Designing a minibinder against NADP oxidoreductase

The target is NADP oxidoreductase, possibly one domain of it, with the sequence MNTLVMVDPRQVADGDHHVFVCGNDTQAKAQVNELLTSFGWKNILDMGDITAARGTEMLLPVWLRLWGTLQTPMFNFKIVQ
The starting design is a 91-residue minibinder with the sequence SRSLRNLIRLLLRLDPEDFATLYGYVNFDAILNGEIDFEEVGVTPEEFAERFVRAVKRVLESEPFKEFIRERIKSAPPEVREFLEAVLERL

Modelled complex:
């Protein structure tokens, strides 16, 4: 996602979108979660241990394609159910 | 910005092999836009590139991404160019 969205998620859909965190280090995830919460993130999804990273990292190639298609980096992903 | 500096400093303390997130990917955009002060966050462009590649190599080691990097090098400011060249060298 764009860095402006990362540090101020309310710029897109008033913060109604998701950021994903994965890793083996529970304290690292807690520190990152606290910092993200301070930026205004409402939807921080813990995807589990580092093995989930392969899946979440695949969002980056998709994001780069979307940036080229949309001609703006001011967007993010939202999980709808 | 102060929030972005704090995020980058936190991520630089973490081992990419023990923690993965979309933050490594987003920091790339900040660097391209010249929003990173490498001296202020306490790393060189080459050091930052080494950690970035460790975080993302398995999904971005590809010819399309390398070509994207080569294209951006052509118009990059000096420190951004140094970072991009270091990324390309390590991919």
């Amino acid at each position: 996602m764009n860095t402006l969205v990362m540090v101020d998620p309310r710029q897109v859909a008033d913060g109604d979108h998701h950021v994903f965190v994965c890793g083996n280090d529970t304290q690292a995830k807690a520190q990152v979660n606290e910092l993200l919460t301070s930026f205004g993130w409402k939807n921080i999804l813990d995807m589990g241990d580092i093995t989930a990273a392969r899946g979440t990292e695949m969002l980056l190639p998709v994001w780069l394609r979307l940036w080229g298609t949309l001609q703006t980096p001011m967007f993010n992903f939202k999980i709808v159910q | 910005s102060r929030s972005l500096r704090n995020l980058i400093r936190l991520l630089l303390r973490l081992d990419p092999e023990d923690f993965a997130t979309l933050y490594g990917y987003v920091n790339f955009d900040a660097i391209l836009n010249g929003e990173i002060d490498f001296e202020e966050v306490g790393v060189t462009p080459e050091e930052f590139a080494e950690r970035f590649v460790r975080a993302v190599k398995r999904v971005l080691e590809s010819e399309p991404f390398k070509e994207f990097i080569r294209e951006r090098i052509k118009s990059a400011p000096p420190e951004v160019r140094e970072f991009l060249e270091a990324v390309l060298e390590r991919l």
All structures and changes in binding described here are computed, and none has been measured in the laboratory.

The first variant carries two substitutions, D18N and F19R, in the loop before the binder's second helix. In the starting design, D18 forms a backbone-to-backbone hydrogen bond with the target's N24, while F19 packs against the target's V21, A28, K29 and V32. My guess is that D18N with F19R weakens predicted binding by a wide margin, so the starting design remains the reference. The model no longer places the binder with confidence, so no new contacts can be read. A likely reason is that arginine brings a positive charge to a spot where an aromatic ring sat among mostly nonpolar side chains, close to the target's own K29.

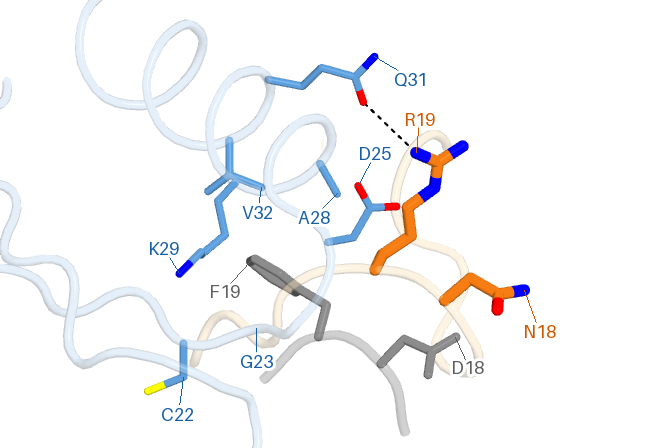
Close-up of D18N and F19R, with the old side chains gray, the new ones orange and the target's C22, G23, D25, A28, K29, Q31 and V32 blue. The close-ups each come from a single predicted structure, whose polar contacts are dashed; the discussion ignores those that don't recur across predictions.

The next variant, again built on the starting design, combines L10E with A55S. L10 lies on the binder's first helix and packs against the target's Q31, V32 and L35; A55, on the third helix, only grazes the target's E57. L10E with A55S is worth a look, because it is predicted to impair binding severely. The starting design stays in place. The variant's pose is too uncertain to show what E10 touches, but a negative charge probably sits poorly beside V32 and L35.

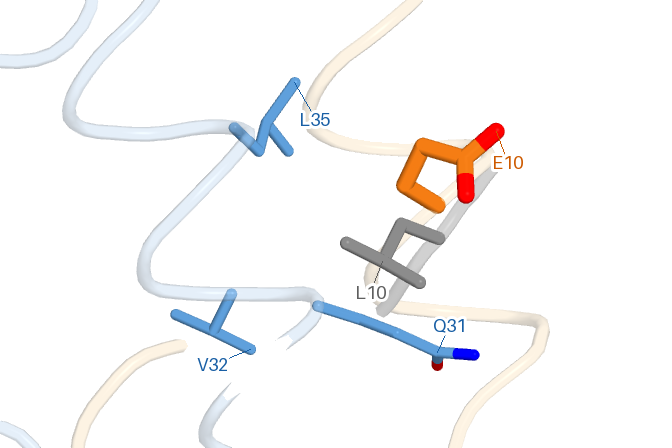
Close-up of L10E with the target's Q31, V32 and L35.

D18E and L22P come next. D18 holds its backbone hydrogen bond with the target's N24, and L22, early in the second helix, makes slight contact with the target's F20 and T56. Binding-wise, the D18E and L22P variant is predicted to be impaired, and it is set aside. Its contacts cannot be read reliably. Proline often disturbs a helix when placed inside one, which may matter at position 22, though the pair leaves the effect of D18E unresolved.

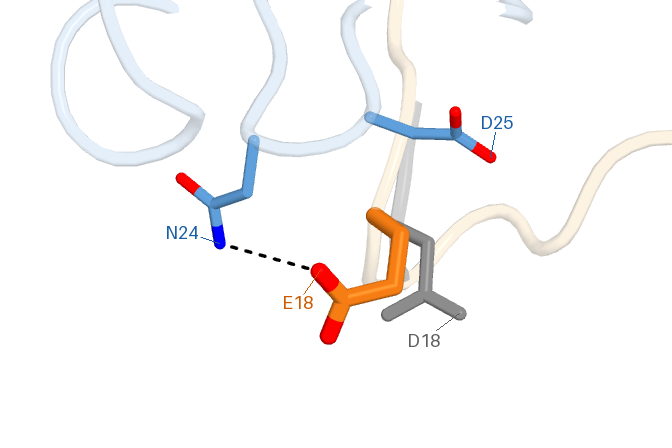
Close-up of D18E with the target's N24 and D25.

Another variant pairs L10N with L22Y. The leucine at 10 again starts out packed on the target's Q31, V32 and L35, and the one at 22 lightly touches F20 and T56. My guess is that L10N with L22Y weakens binding greatly, as the prediction has it; the starting design is kept. No dependable placement emerges for either new side chain. Asparagine is uncharged but still polar, so the loss of a nonpolar side chain at position 10 is a plausible cause.

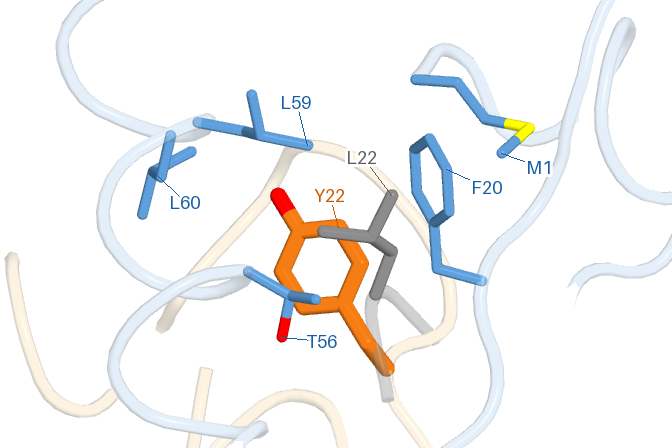
Close-up of L22Y with the target's M1, F20, T56, L59 and L60.

L14P and E35Q are both loop substitutions. L14, just after the first helix, packs against the target's A28, while E35 has only marginal contact with the target's T3 and L4. This pair is worth a look, because it is predicted to impair binding to the target strongly. The best design so far is still the starting one. With the predicted pose unsettled, the new contacts are unknown. Proline is smaller and more rigid than leucine, and may fill the space near A28 less well.

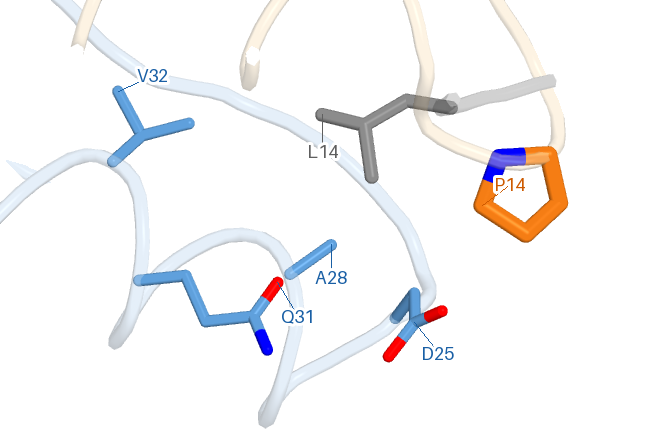
Close-up of L14P, laid onto the earlier design's pose, with the target's D25, A28, Q31 and V32.

The following variant has L10Y and E17L. L10 is the first-helix residue facing the target's Q31, V32 and L35; E17, in the loop, just reaches the target's I50. Binding-wise, the L10Y and E17L variant is predicted to be far worse, and neither substitution is carried forward. The model gives no trustworthy interface to inspect. Tyrosine is bulkier than leucine and adds a polar hydroxyl, either of which could upset the packing at position 10.

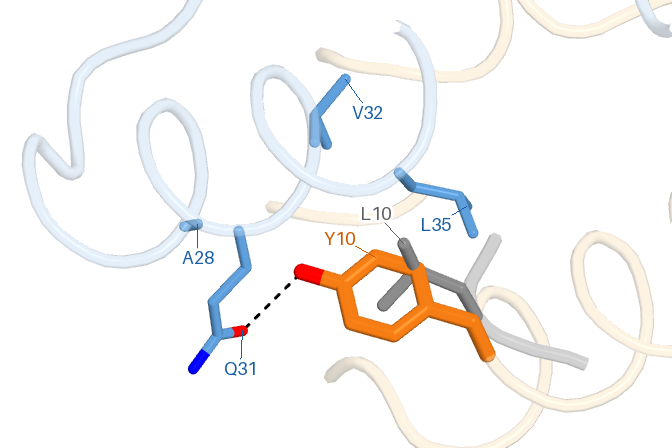
Close-up of L10Y with the target's A28, Q31, V32 and L35.

L10F tests a large side chain without that hydroxyl, here together with V26K. L10 packs as before, and V26, on the second helix, packs against the target's T3 and M6. My guess is that L10F with V26K weakens binding, and the predicted loss is large. The starting design remains the one to beat. Where the new side chains would settle is unclear. Lysine's charge beside M6 is a likely problem, but the ring at position 10 may contribute, and the pair does not separate them.

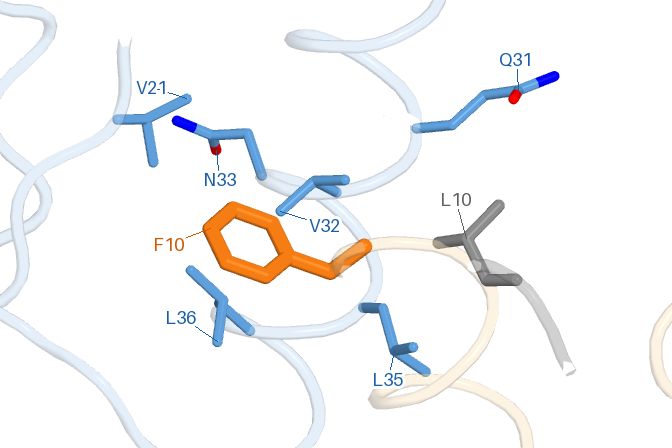
Close-up of L10F, laid onto the earlier design's pose, with the target's V21, Q31, V32, N33, L35 and L36.

L7T and P16H form the next variant. L7, one turn before L10 on the first helix, packs against the target's M6, L35 and F39. P16, in the loop, has a faint contact with the target's I50. L7T with P16H is worth a look, because it is predicted to impair binding by a large margin; the earlier design is retained. Its interface is not resolved with any confidence. Threonine is smaller and more polar than leucine, so it probably gives up much of the nonpolar contact with those three residues.

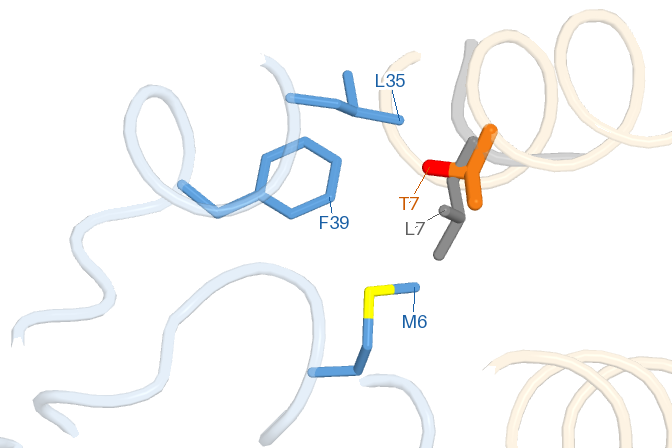
Close-up of L7T with the target's M6, L35 and F39.

In the variant with L14E and Y25N, L14 starts out packed on the target's A28. Y25, on the second helix, sits near the target's T56 and L60 with little contact to either. Binding-wise, the L14E and Y25N variant is predicted to be badly impaired, so the starting design is unchanged. No new contacts can be assigned. Both substitutions replace a largely nonpolar side chain with a polar or charged one, which is a reasonable explanation, though not one that singles out either position.

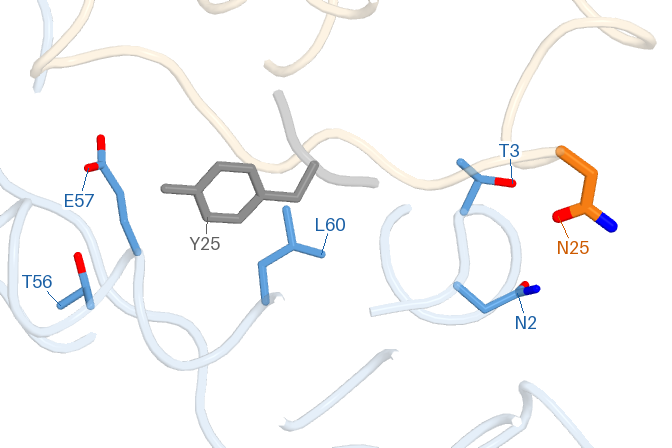
Close-up of Y25N, laid onto the earlier design's pose, with the target's N2, T3, T56, E57 and L60.

V59Q and F65R move to the other side of the interface. V59, on the third helix, packs against the target's E57 and M58, and F65, on the fourth, packs against the target's L64. My guess is that V59Q with F65R weakens binding, in line with the prediction, and the variant is dropped. The pose is again too doubtful to interpret. Two nonpolar side chains become polar or charged here, and F65R in particular places a charge where a ring met a leucine.

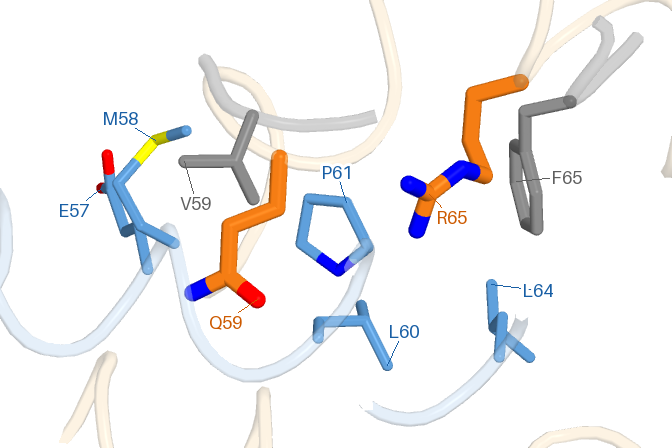
Close-up of V59Q and F65R with the target's E57, M58, L60, P61 and L64.

L14A and V26L are milder substitutions, since all four side chains are nonpolar. L14 rests on the target's A28, and V26 on the target's T3 and M6. This variant is worth a look, because it is predicted to impair binding heavily, and the starting design continues as the reference. The model does not commit to a position for it. Alanine is much smaller than leucine and may leave space unfilled near A28; the added bulk of L26 cannot be excluded as a cause.

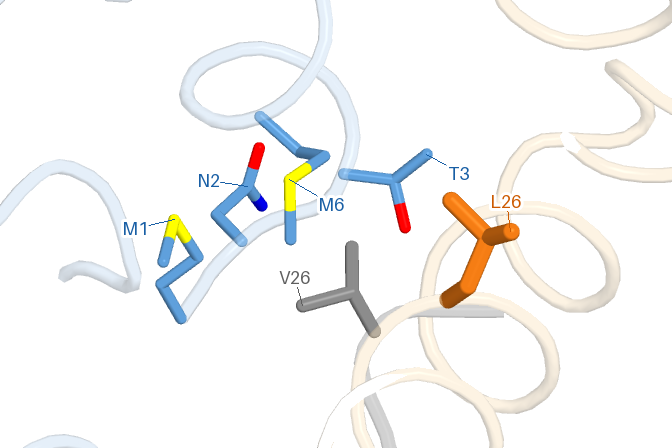
Close-up of V26L with the target's M1, N2, T3 and M6.

N27T and D29L both lie on the second helix. N27 makes only passing contact with the target's T3, whereas D29 hydrogen-bonds to the target's N2. Binding-wise, the N27T and D29L variant is predicted to be impaired, and it is not kept. What T27 and L29 touch is uncertain. The side chain of leucine cannot form a hydrogen bond, so the loss of the link to N2 is the simplest explanation.

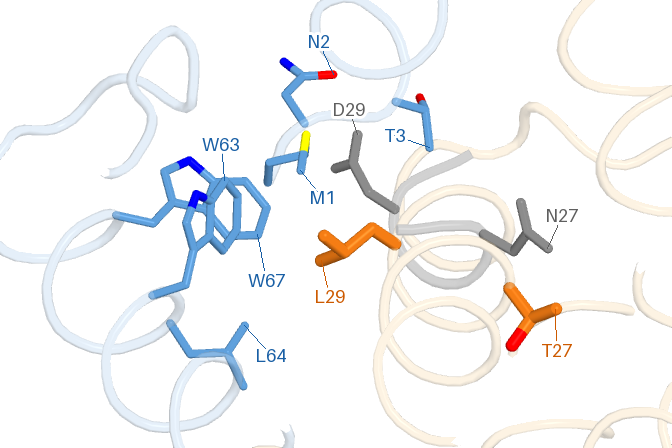
Close-up of N27T and D29L with the target's M1, N2, T3, W63, L64 and W67.

L4F and F19L exchange one nonpolar side chain for another. L4, near the start of the first helix, packs against the target's T3 and V7; F19 lies against the target's V21, A28, K29 and V32. My guess is that L4F with F19L weakens binding, with a large predicted loss, and the starting design holds its place. No firm set of contacts replaces the old one. Leucine lacks the aromatic ring of F19 and is smaller, which may cost contact there, but the larger side chain at position 4 could also be at fault.

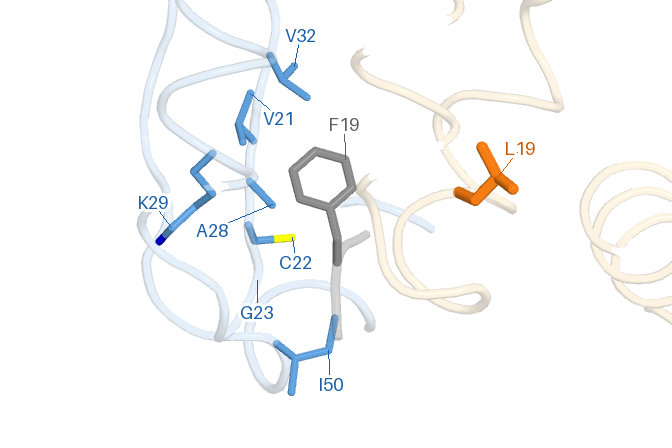
Close-up of F19L, laid onto the earlier design's pose, with the target's V21, C22, G23, A28, K29, V32 and I50.

G24A and N27P return to the second helix. G24 has no lasting contact with the target, and N27 only brushes T3. G24A with N27P is worth a look, because it is predicted to improve binding to the target, and this variant becomes the best design so far. A24 now packs against the target's E57 and L60, and P27 against T3. Nearby, the binder's T21 gains a hydrogen bond to the target's T56, while D18 loses its backbone bond with N24. Alanine has a methyl group that glycine lacks, which probably helps, but the pair does not show how much each substitution contributes.

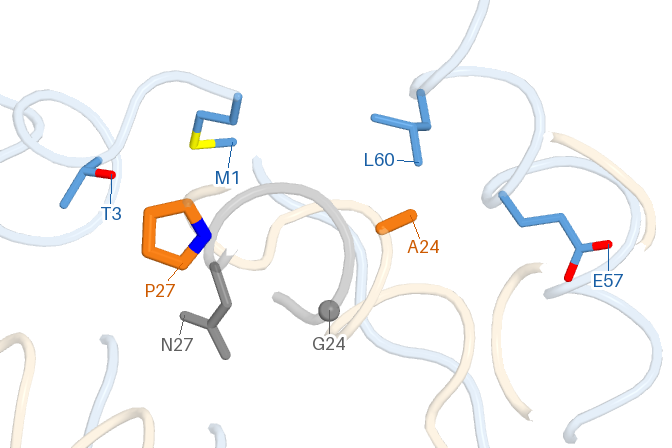
Close-up of G24A and N27P with the target's M1, T3, E57 and L60.

Built on that design, the next variant adds A20S and E82R. A20, at the start of the second helix, has slight contact with the target's A53, R54 and E57; E82, on the fifth helix, has no steady contact. Binding-wise, the A20S and E82R variant is predicted to be improved, and both substitutions are carried forward. S20 hydrogen-bonds to the target's R54 and E57, while R82 still touches nothing steadily. Serine's hydroxyl suits these charged neighbors, so it is the likelier contributor, though neither substitution is tested alone.

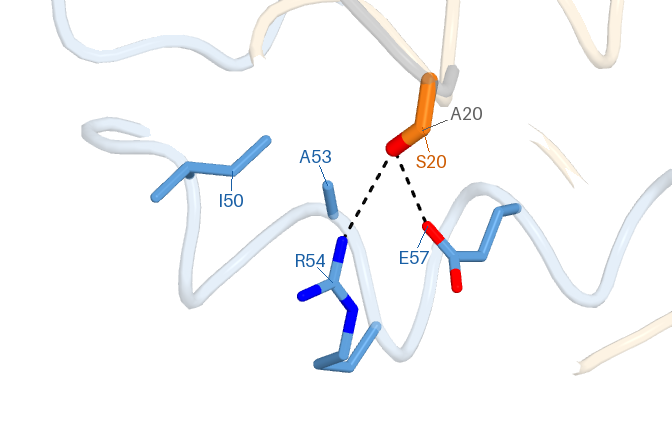
Close-up of A20S with the target's I50, A53, R54 and E57.

E39S and V56I are added to this new reference. E39 is a loop residue without steady contact, and V56, on the third helix, packs against the target's L60. My guess is that E39S with V56I strengthens binding, as predicted, and the variant becomes the best design so far. S39 still makes no steady contact, and I56 touches E57 and L60 only lightly. Elsewhere, the binder's L10, L14 and F65 gain packing on the target's Q31, A28 and L60, while T21 and L32 lose some on C22 and W67. The direct contacts do not explain the gain.

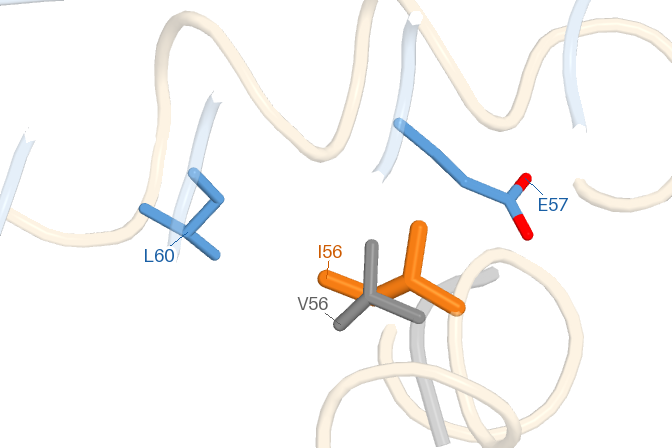
Close-up of V56I with the target's E57 and L60.

Y25V and V26W are then tried on the updated design. There, Y25 packs against the target's M1, M6, V19, F20 and L59, its side chain hydrogen-bonds to the backbone of F20, and its backbone bonds with that of M1. V26 packs on the target's M6, and its backbone hydrogen-bonds to T3. This pair is worth a look, because it is predicted to impair binding severely; the design with E39S and V56I is kept. The new pose is not reliable enough to read. Valine has neither the ring nor the hydroxyl of tyrosine, a probable cause, although tryptophan's bulk at position 26 may add to it.

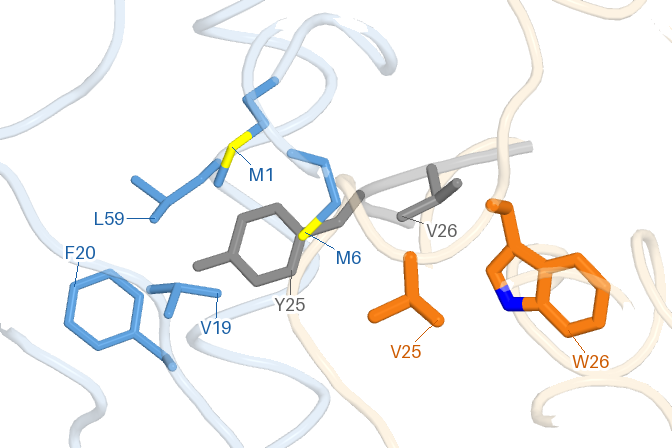
Close-up of Y25V and V26W with the target's M1, M6, V19, F20 and L59.

The best design overall therefore carries A20S, G24A, N27P, E39S, V56I and E82R. It is predicted to bind far better than the starting design, with a confidently modelled interface, and its sequence is SRSLRNLIRLLLRLDPEDFSTLYAYVPFDAILNGEIDFSEVGVTPEEFAERFVRAIKRVLESEPFKEFIRERIKSAPPEVRRFLEAVLERL

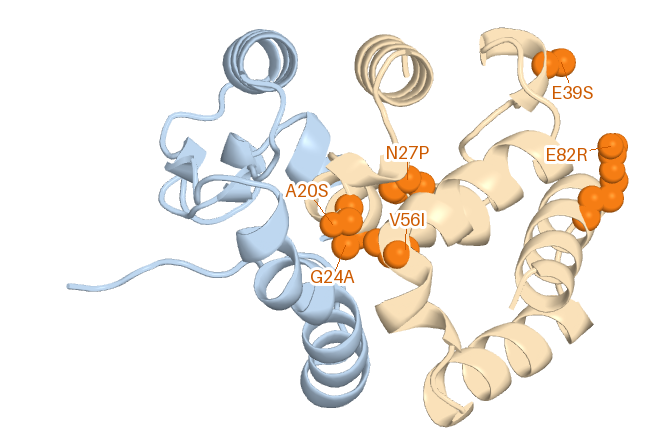
The whole final complex, with the target pale blue, the binder pale orange and the side chains that differ from the start shown as orange spheres.

Taken together, the predictions favor a binder that meets this target with a nonpolar first helix. L4, L7 and L10 face a patch that includes the target's T3, V32, L35 and F39, and L14 continues it onto A28. Leucine is the side chain to keep at 7, 10 and 14: every replacement tried there comes with a large predicted loss, whether polar, aromatic or simply smaller, although each was paired with another substitution. In the adjoining loop, F19 appears to need its aromatic ring, since both arginine and leucine accompany large losses. D18 is best left as aspartate, with the same caution about pairs.

The second helix needs a mixture. Position 20 suits a small hydroxyl side chain near the target's R54 and E57, and position 24 a small nonpolar one near E57. Y25 appears to need both its ring and its hydroxyl, V26 a modest nonpolar side chain, and D29 its ability to hydrogen-bond near N2 and T3. Proline is accepted at 27 alongside G24A, but L22P belongs to a losing pair, so proline should not be assumed safe elsewhere in this helix. On the third and fourth helices, V59 and F65 should stay nonpolar to meet the target's L60 and P61.

What to avoid, above all, is placing charged or polar side chains against the nonpolar patches, and assuming that any nonpolar side chain will do. Size and shape appear to matter too. The benefit of E39S, V56I and E82R remains unexplained by direct contacts, so these are better treated as substitutions to test singly than as rules.